The target is a NifU family protein from Erysipelotrichaceae, possibly a single domain of it, and the binder is a 122-residue nanobody.

Target sequence: MNEKKVEKVLDKIRPYIQRDGGDVTLDHLQDDIAYVRFHGACVGCMSLDATFYGGIRDLLLEELPQLRDVRIISDNMY

Starting nanobody: QVQLQESGGGLVQAGGSLRLSCAASGNIVKDNAVGWYRQAPGKEREFVASIFGFGGRNYADSVKGRFTISRDNAKNTVYLQMNSLKPEDTAVYYCAVARRILGFSARSADYWGQGTQVTVSS

The site is mostly helical, with hydrophobic residues such as Ile13, Tyr16 and Phe52 alongside the charged Arg19, Asp20, Asp58 and Glu62. Numbering is sequential along each chain and follows no antibody scheme. All structures and binding changes here are computed, not measured. Each candidate edits the parent sequence, the best nanobody so far.

## Candidate 1

F54L shrinks a CDR2 ring lying against target Ile13, Tyr16, Phe52, Gly55 and Ile56, while R100D reverses a CDR3 charge near target Asp20. Predicted affinity falls sharply, and no reliable pose emerges. Leucine may underfill the hydrophobic patch, and the new aspartate may repel Asp20.

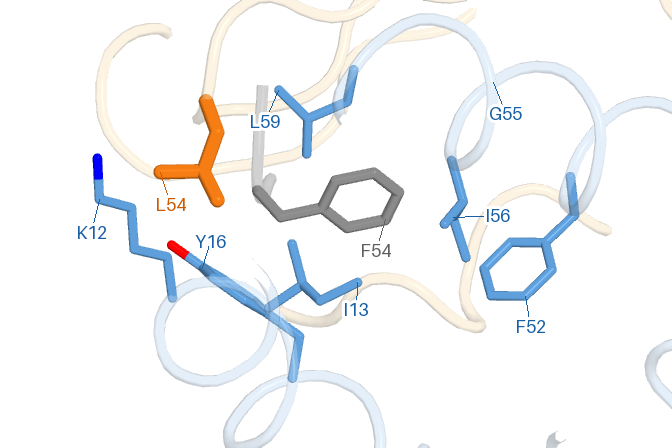
F54L beside target Ile13, Tyr16 and Phe52, with the old side chain gray, the new one orange and target residues blue. Here and below, any dashes link polar atoms that lie close in one sampled model; the discussion ignores those that don't recur across predictions.

## Candidate 2

In CDR3, L102Y replaces a leucine that touches target Asp20 and Phe52 and hydrogen-bonds to Asp20 through the backbone. G103S alters a glycine grazing target Asp49. The pair is expected to hurt, and the pose is uncertain. Burying a hydroxyl or restricting the loop could be responsible.

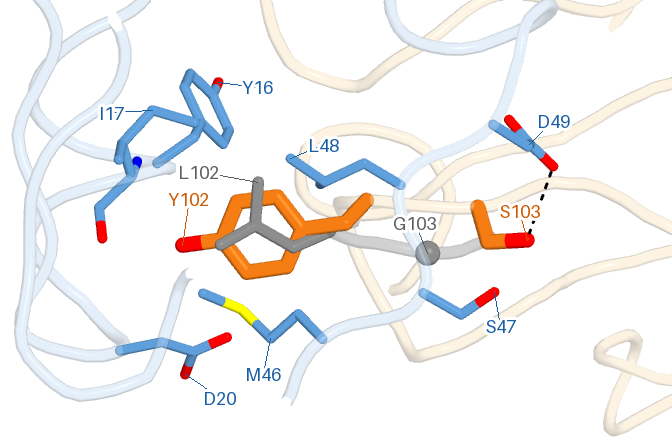
L102Y and G103S near target Asp20, Met46 and Asp49.

## Candidate 3

N58Y enlarges a CDR2 residue resting on target Thr51 and Gly54. L102F replaces the leucine at target Asp20 and Phe52, and S105T changes a serine skimming target Asp49. Predicted affinity rises, making this the parent sequence. Binder Tyr58 keeps the same partners, while Phe102 loses the backbone bond but also reaches target Ile17, Cys42 and Met46. Either ring could add useful buried surface.

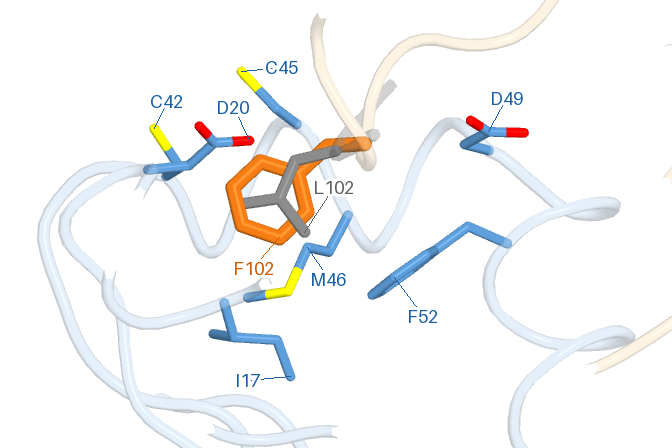
L102F among target Ile17, Asp20, Cys42, Met46 and Phe52.

## Candidate 4

F52S removes a CDR2 ring from target Thr51, Phe52 and Gly55, and F54Y adds a hydroxyl at the target's Ile13 patch. R99G replaces a CDR3 residue with a backbone bond to target Arg19; G103A changes one with no lasting contact. The set is expected to hurt badly and yields no dependable pose, plausibly because both CDR2 aromatics are disturbed.

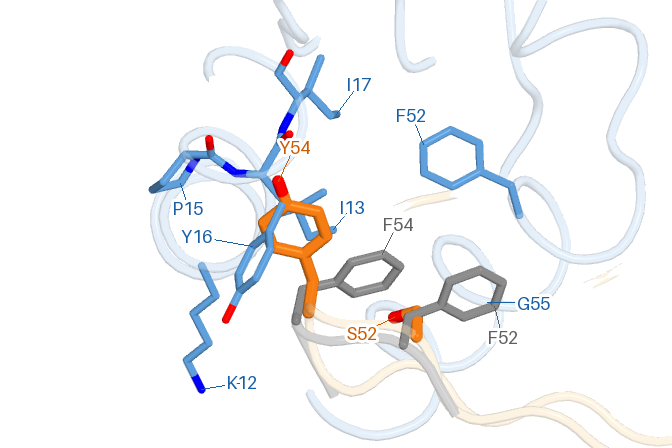
F54Y and F52S laid onto the parent's pose, near target Ile13, Tyr16 and Phe52.

## Candidate 5

In CDR1, D31F replaces a residue with a backbone bond to target Arg19, and N32L one with no stable contact. In CDR2, G53A alters a glycine hydrogen-bonded to target Tyr16, and R57K an arginine paired with target Glu62. Together they are expected to help, and all carry forward.

Binder Leu32 and Ala53 now rest on Tyr16, Lys57 makes a backbone bond to target Asp58, and Ile101 gains target Ile17. Binder Phe31 has no steady partner, and Phe102 leaves target Phe52. Extra nonpolar contact may outweigh the lost bonds.

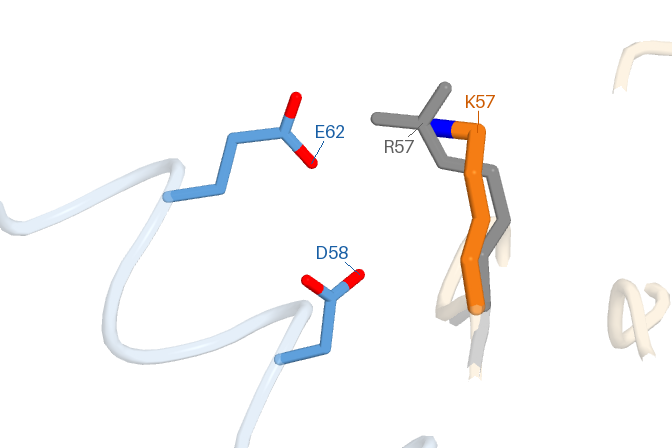
R57K beside target Asp58 and Glu62.

## Candidate 6

A53T and F54L change CDR2 residues lying on target Tyr16. R99Y replaces the arginine bonded to target Arg19, and F104W enlarges a CDR3 ring grazing target Asp49 and Thr51. Predicted affinity drops steeply.

Binder Trp104 gains a hydrogen bond to Thr51, and Tyr99 keeps the backbone bond. However, Thr53 hardly reaches Tyr16, and Leu54 shifts toward target Lys12, leaving target Phe52, Gly55 and Ile56. Poorer filling of that patch is a likely cost.

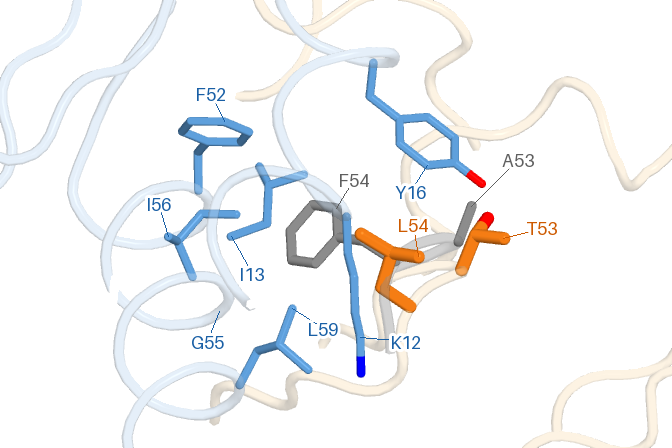
F54L and A53T near target Lys12, Ile13, Tyr16 and Phe52.

## Candidate 7

R99L removes a charge from the residue bonded to target Arg19, and G103K adds one at a position with no regular contact. Predicted affinity is essentially unchanged, so the parent sequence stays. Binder Leu99 preserves the backbone bond and Lys103 finds no partner, suggesting that neither side chain matters much here.

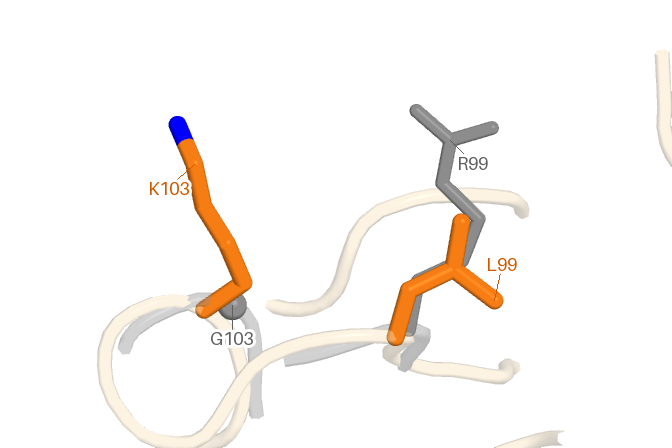
R99L and G103K, with no target residue close enough to draw.

## Candidate 8

A53L enlarges the alanine against target Tyr16, while F102V shrinks a ring now touching target Cys42 and Ser47. A large fall in predicted affinity follows, with no convincing pose. Leucine may crowd Tyr16, though valine's branching could also disturb CDR3.

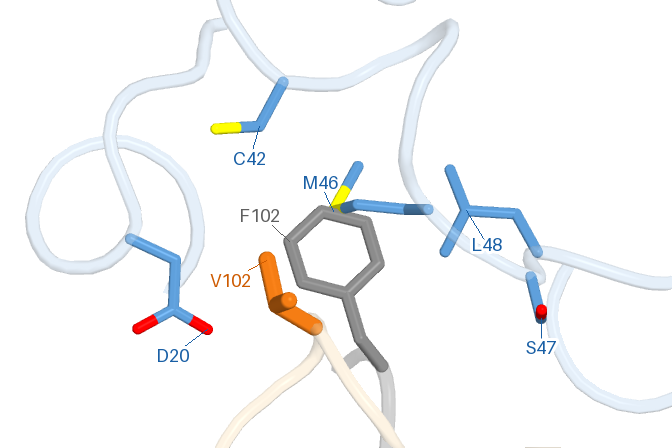
F102V near target Asp20, Cys42 and Ser47.

## Candidate 9

K57R and Y58N restore the starting residues where binder lysine bonds to target Asp58 and tyrosine covers target Thr51 and Gly54. Reverting is expected to hurt greatly, and the pose becomes unreliable. At least one of these residues appears important, perhaps the tyrosine, whose flat ring suits the exposed helix surface at a glycine.

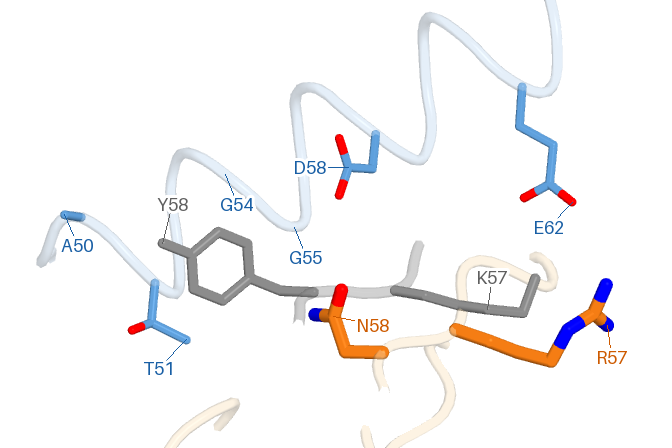
K57R and Y58N along target Thr51, Gly54, Asp58 and Glu62.

## Candidate 10

F54L replaces the ring on target Ile13, Tyr16 and Phe52, and R99Q the arginine bonded to target Arg19. Predicted affinity falls a long way, without a trustworthy pose. Since binder position 99 tolerated leucine, suspicion rests mainly on the loss of Phe54.

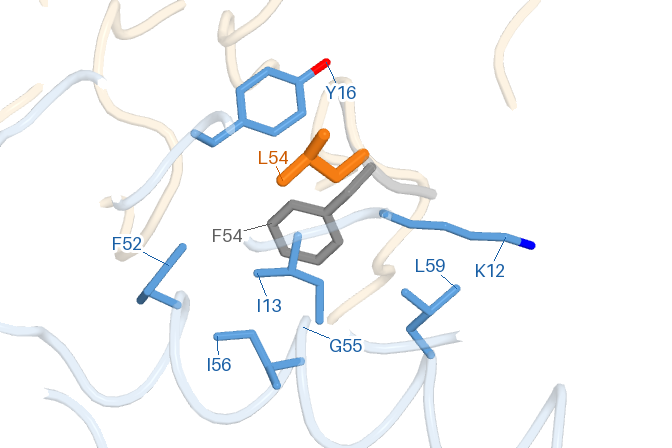
F54L laid onto the parent's pose, among target Ile13, Tyr16, Phe52 and Ile56.

## Candidate 11

G56S changes a CDR2 glycine skimming target Gly55, Asp58 and Leu59. I101F enlarges a CDR3 residue nestled against target Ile17, Leu48 and Phe52, with a backbone bond to Asp20. These edits are expected to hurt severely, and no clear pose results. The ring may not fit, or serine may strain the CDR2 turn.

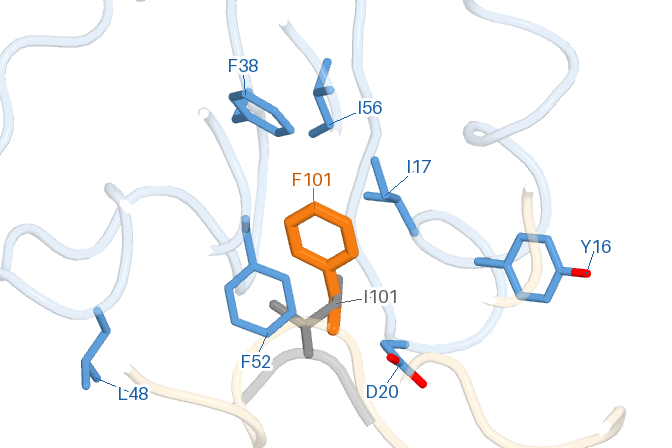
I101F among target Ile17, Asp20, Leu48 and Phe52.

## Candidate 12

R99L again changes the residue bonded to target Arg19, while F102G removes the ring from target Cys42 and Ser47. Predicted affinity rises, and this becomes the parent sequence.

Both new residues make only glancing contact. Elsewhere, binder Lys30 gains a backbone bond to Arg19, Leu32 reaches target Phe52, and Tyr58 reaches target Ala50. R99L made no difference alongside G103K, so removing the ring may be what lets the loops settle.

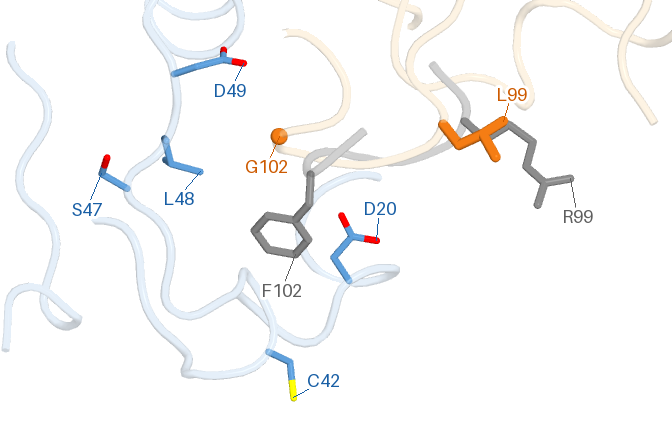
F102G and R99L, with target Asp20, Cys42, Ser47 and Asp49.

## Candidate 13

A53G removes the methyl resting on target Tyr16, and G102L restores leucine where glycine grazes target Asp49. The combination is expected to help and is carried forward. Binder Gly53 and Val29 both make backbone bonds to Tyr16, while Leu32 loses contact with it. Binder Leu102 only brushes target Asp20, so the hydrogen bonds seem the likelier explanation.

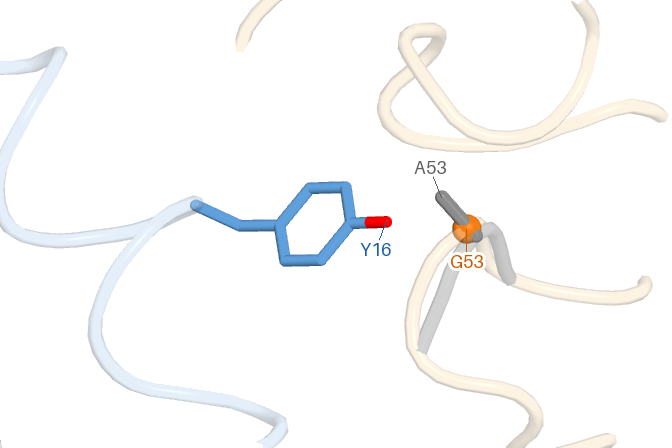
A53G beside target Tyr16.

## Candidate 14

G53N replaces the glycine bonded to target Tyr16, G55L a CDR2 glycine just reaching target Asp58 and Leu59, and F104I the ring on target Thr51. Predicted affinity plunges, leaving no credible pose. The CDR2 turn may need its glycines, though the lost ring could contribute.

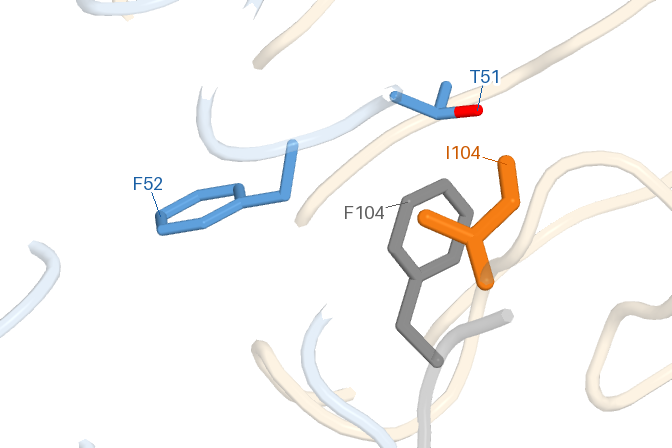
F104I near target Thr51 and Phe52.

## Candidate 15

G55L adds bulk near target Asp58 and Leu59, and R100F replaces an arginine that now forms a salt bridge with target Asp20. The pair is expected to hurt substantially, and the pose is unresolved. Phenylalanine cannot pair with the acid, but leucine may also distort CDR2.

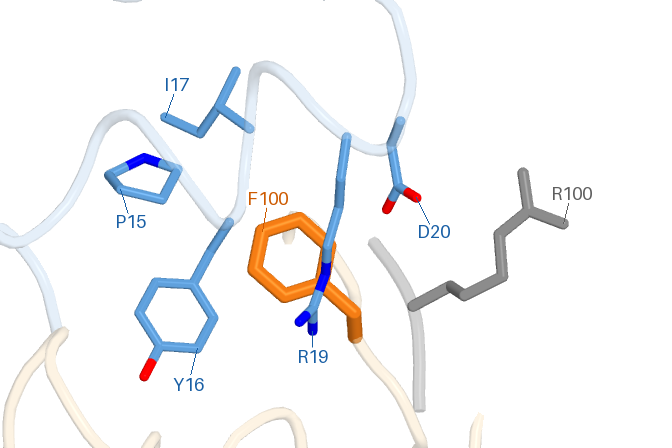
R100F laid onto the parent's pose, near target Tyr16, Arg19 and Asp20.

## Candidate 16

F54M, Y58T and F104R remove rings from the target's Ile13 patch, its Thr51 and Gly54 surface, and Thr51, respectively. L99F changes a residue with a backbone bond to target Arg19. Predicted affinity falls heavily, with no firm pose. Losing so much aromatic packing is a plausible cause.

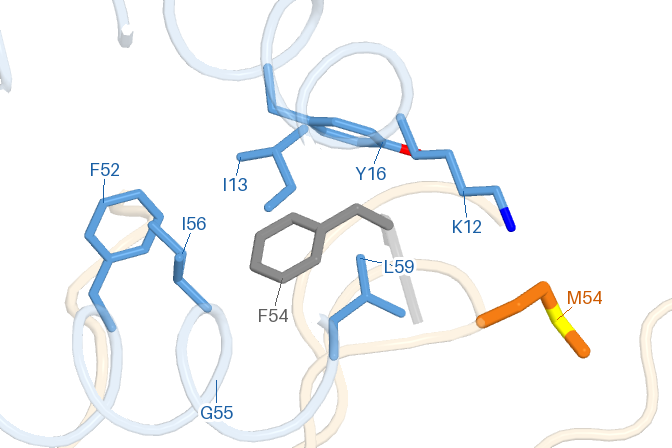
F54M laid onto the parent's pose, among target Ile13, Tyr16, Phe52 and Leu59.

## Candidate 17

G53Q adds a long side chain at the glycine bonded to target Tyr16, and Y58M replaces the ring over target Thr51 and Gly54. The edits are expected to hurt considerably.

Binder Met58 retains those partners, and Gln53 and Leu32 lean on Tyr16. However, binder Gly53's bond is gone, as are the backbone bonds from Val29 and Lys30 and the salt bridge between Lys57 and target Glu62. Glutamine may push the loops out of register.

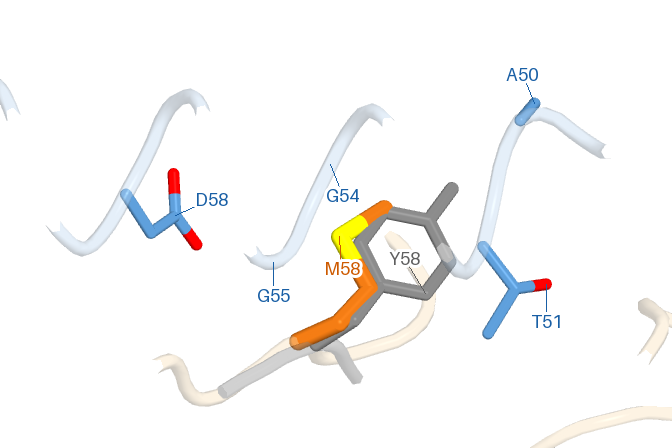
Y58M beside target Thr51 and Gly54.

## What the target wants

Candidate 13 is the best overall, with a confidently modelled interface and predicted affinity far above the start. It retains D31F, N32L, R57K, N58Y, R99L and S105T.

Final nanobody: QVQLQESGGGLVQAGGSLRLSCAASGNIVKFLAVGWYRQAPGKEREFVASIFGFGGKYYADSVKGRFTISRDNAKNTVYLQMNSLKPEDTAVYYCAVALRILGFTARSADYWGQGTQVTVSS

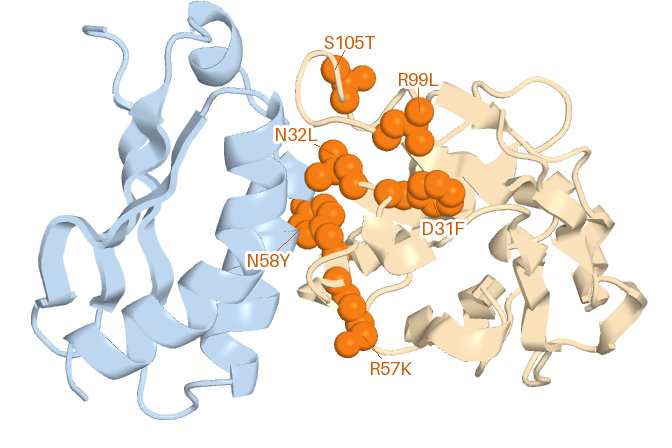
The final complex, with the target pale blue, the binder pale orange and side chains that differ from the start as orange spheres.

The predictions favor an aromatic CDR2: binder Phe54 in the patch around target Ile13, Tyr16 and Ile56, with binder Phe52 and Tyr58 along the helix bearing target Thr51. Binder Phe47 and Phe104 also cover Thr51, while Ile101 fits against target Ile17, Leu48 and Phe52.

At the edges, they favor positive side chains facing acids, with binder Lys57 at target Glu62 and Arg100 at target Asp20. Binder position 53 does best as glycine, which joins Val29 in backbone bonding to target Tyr16. Binder positions 99 and 102 are more tolerant, and position 31 makes no steady contact.

The predictions argue against replacing binder Phe54, Tyr58, Arg100 or Ile101, exceeding alanine's size at 53, or adding side chains at binder Gly55 and Gly56. Every candidate combined several edits, so these preferences for individual positions remain inferences.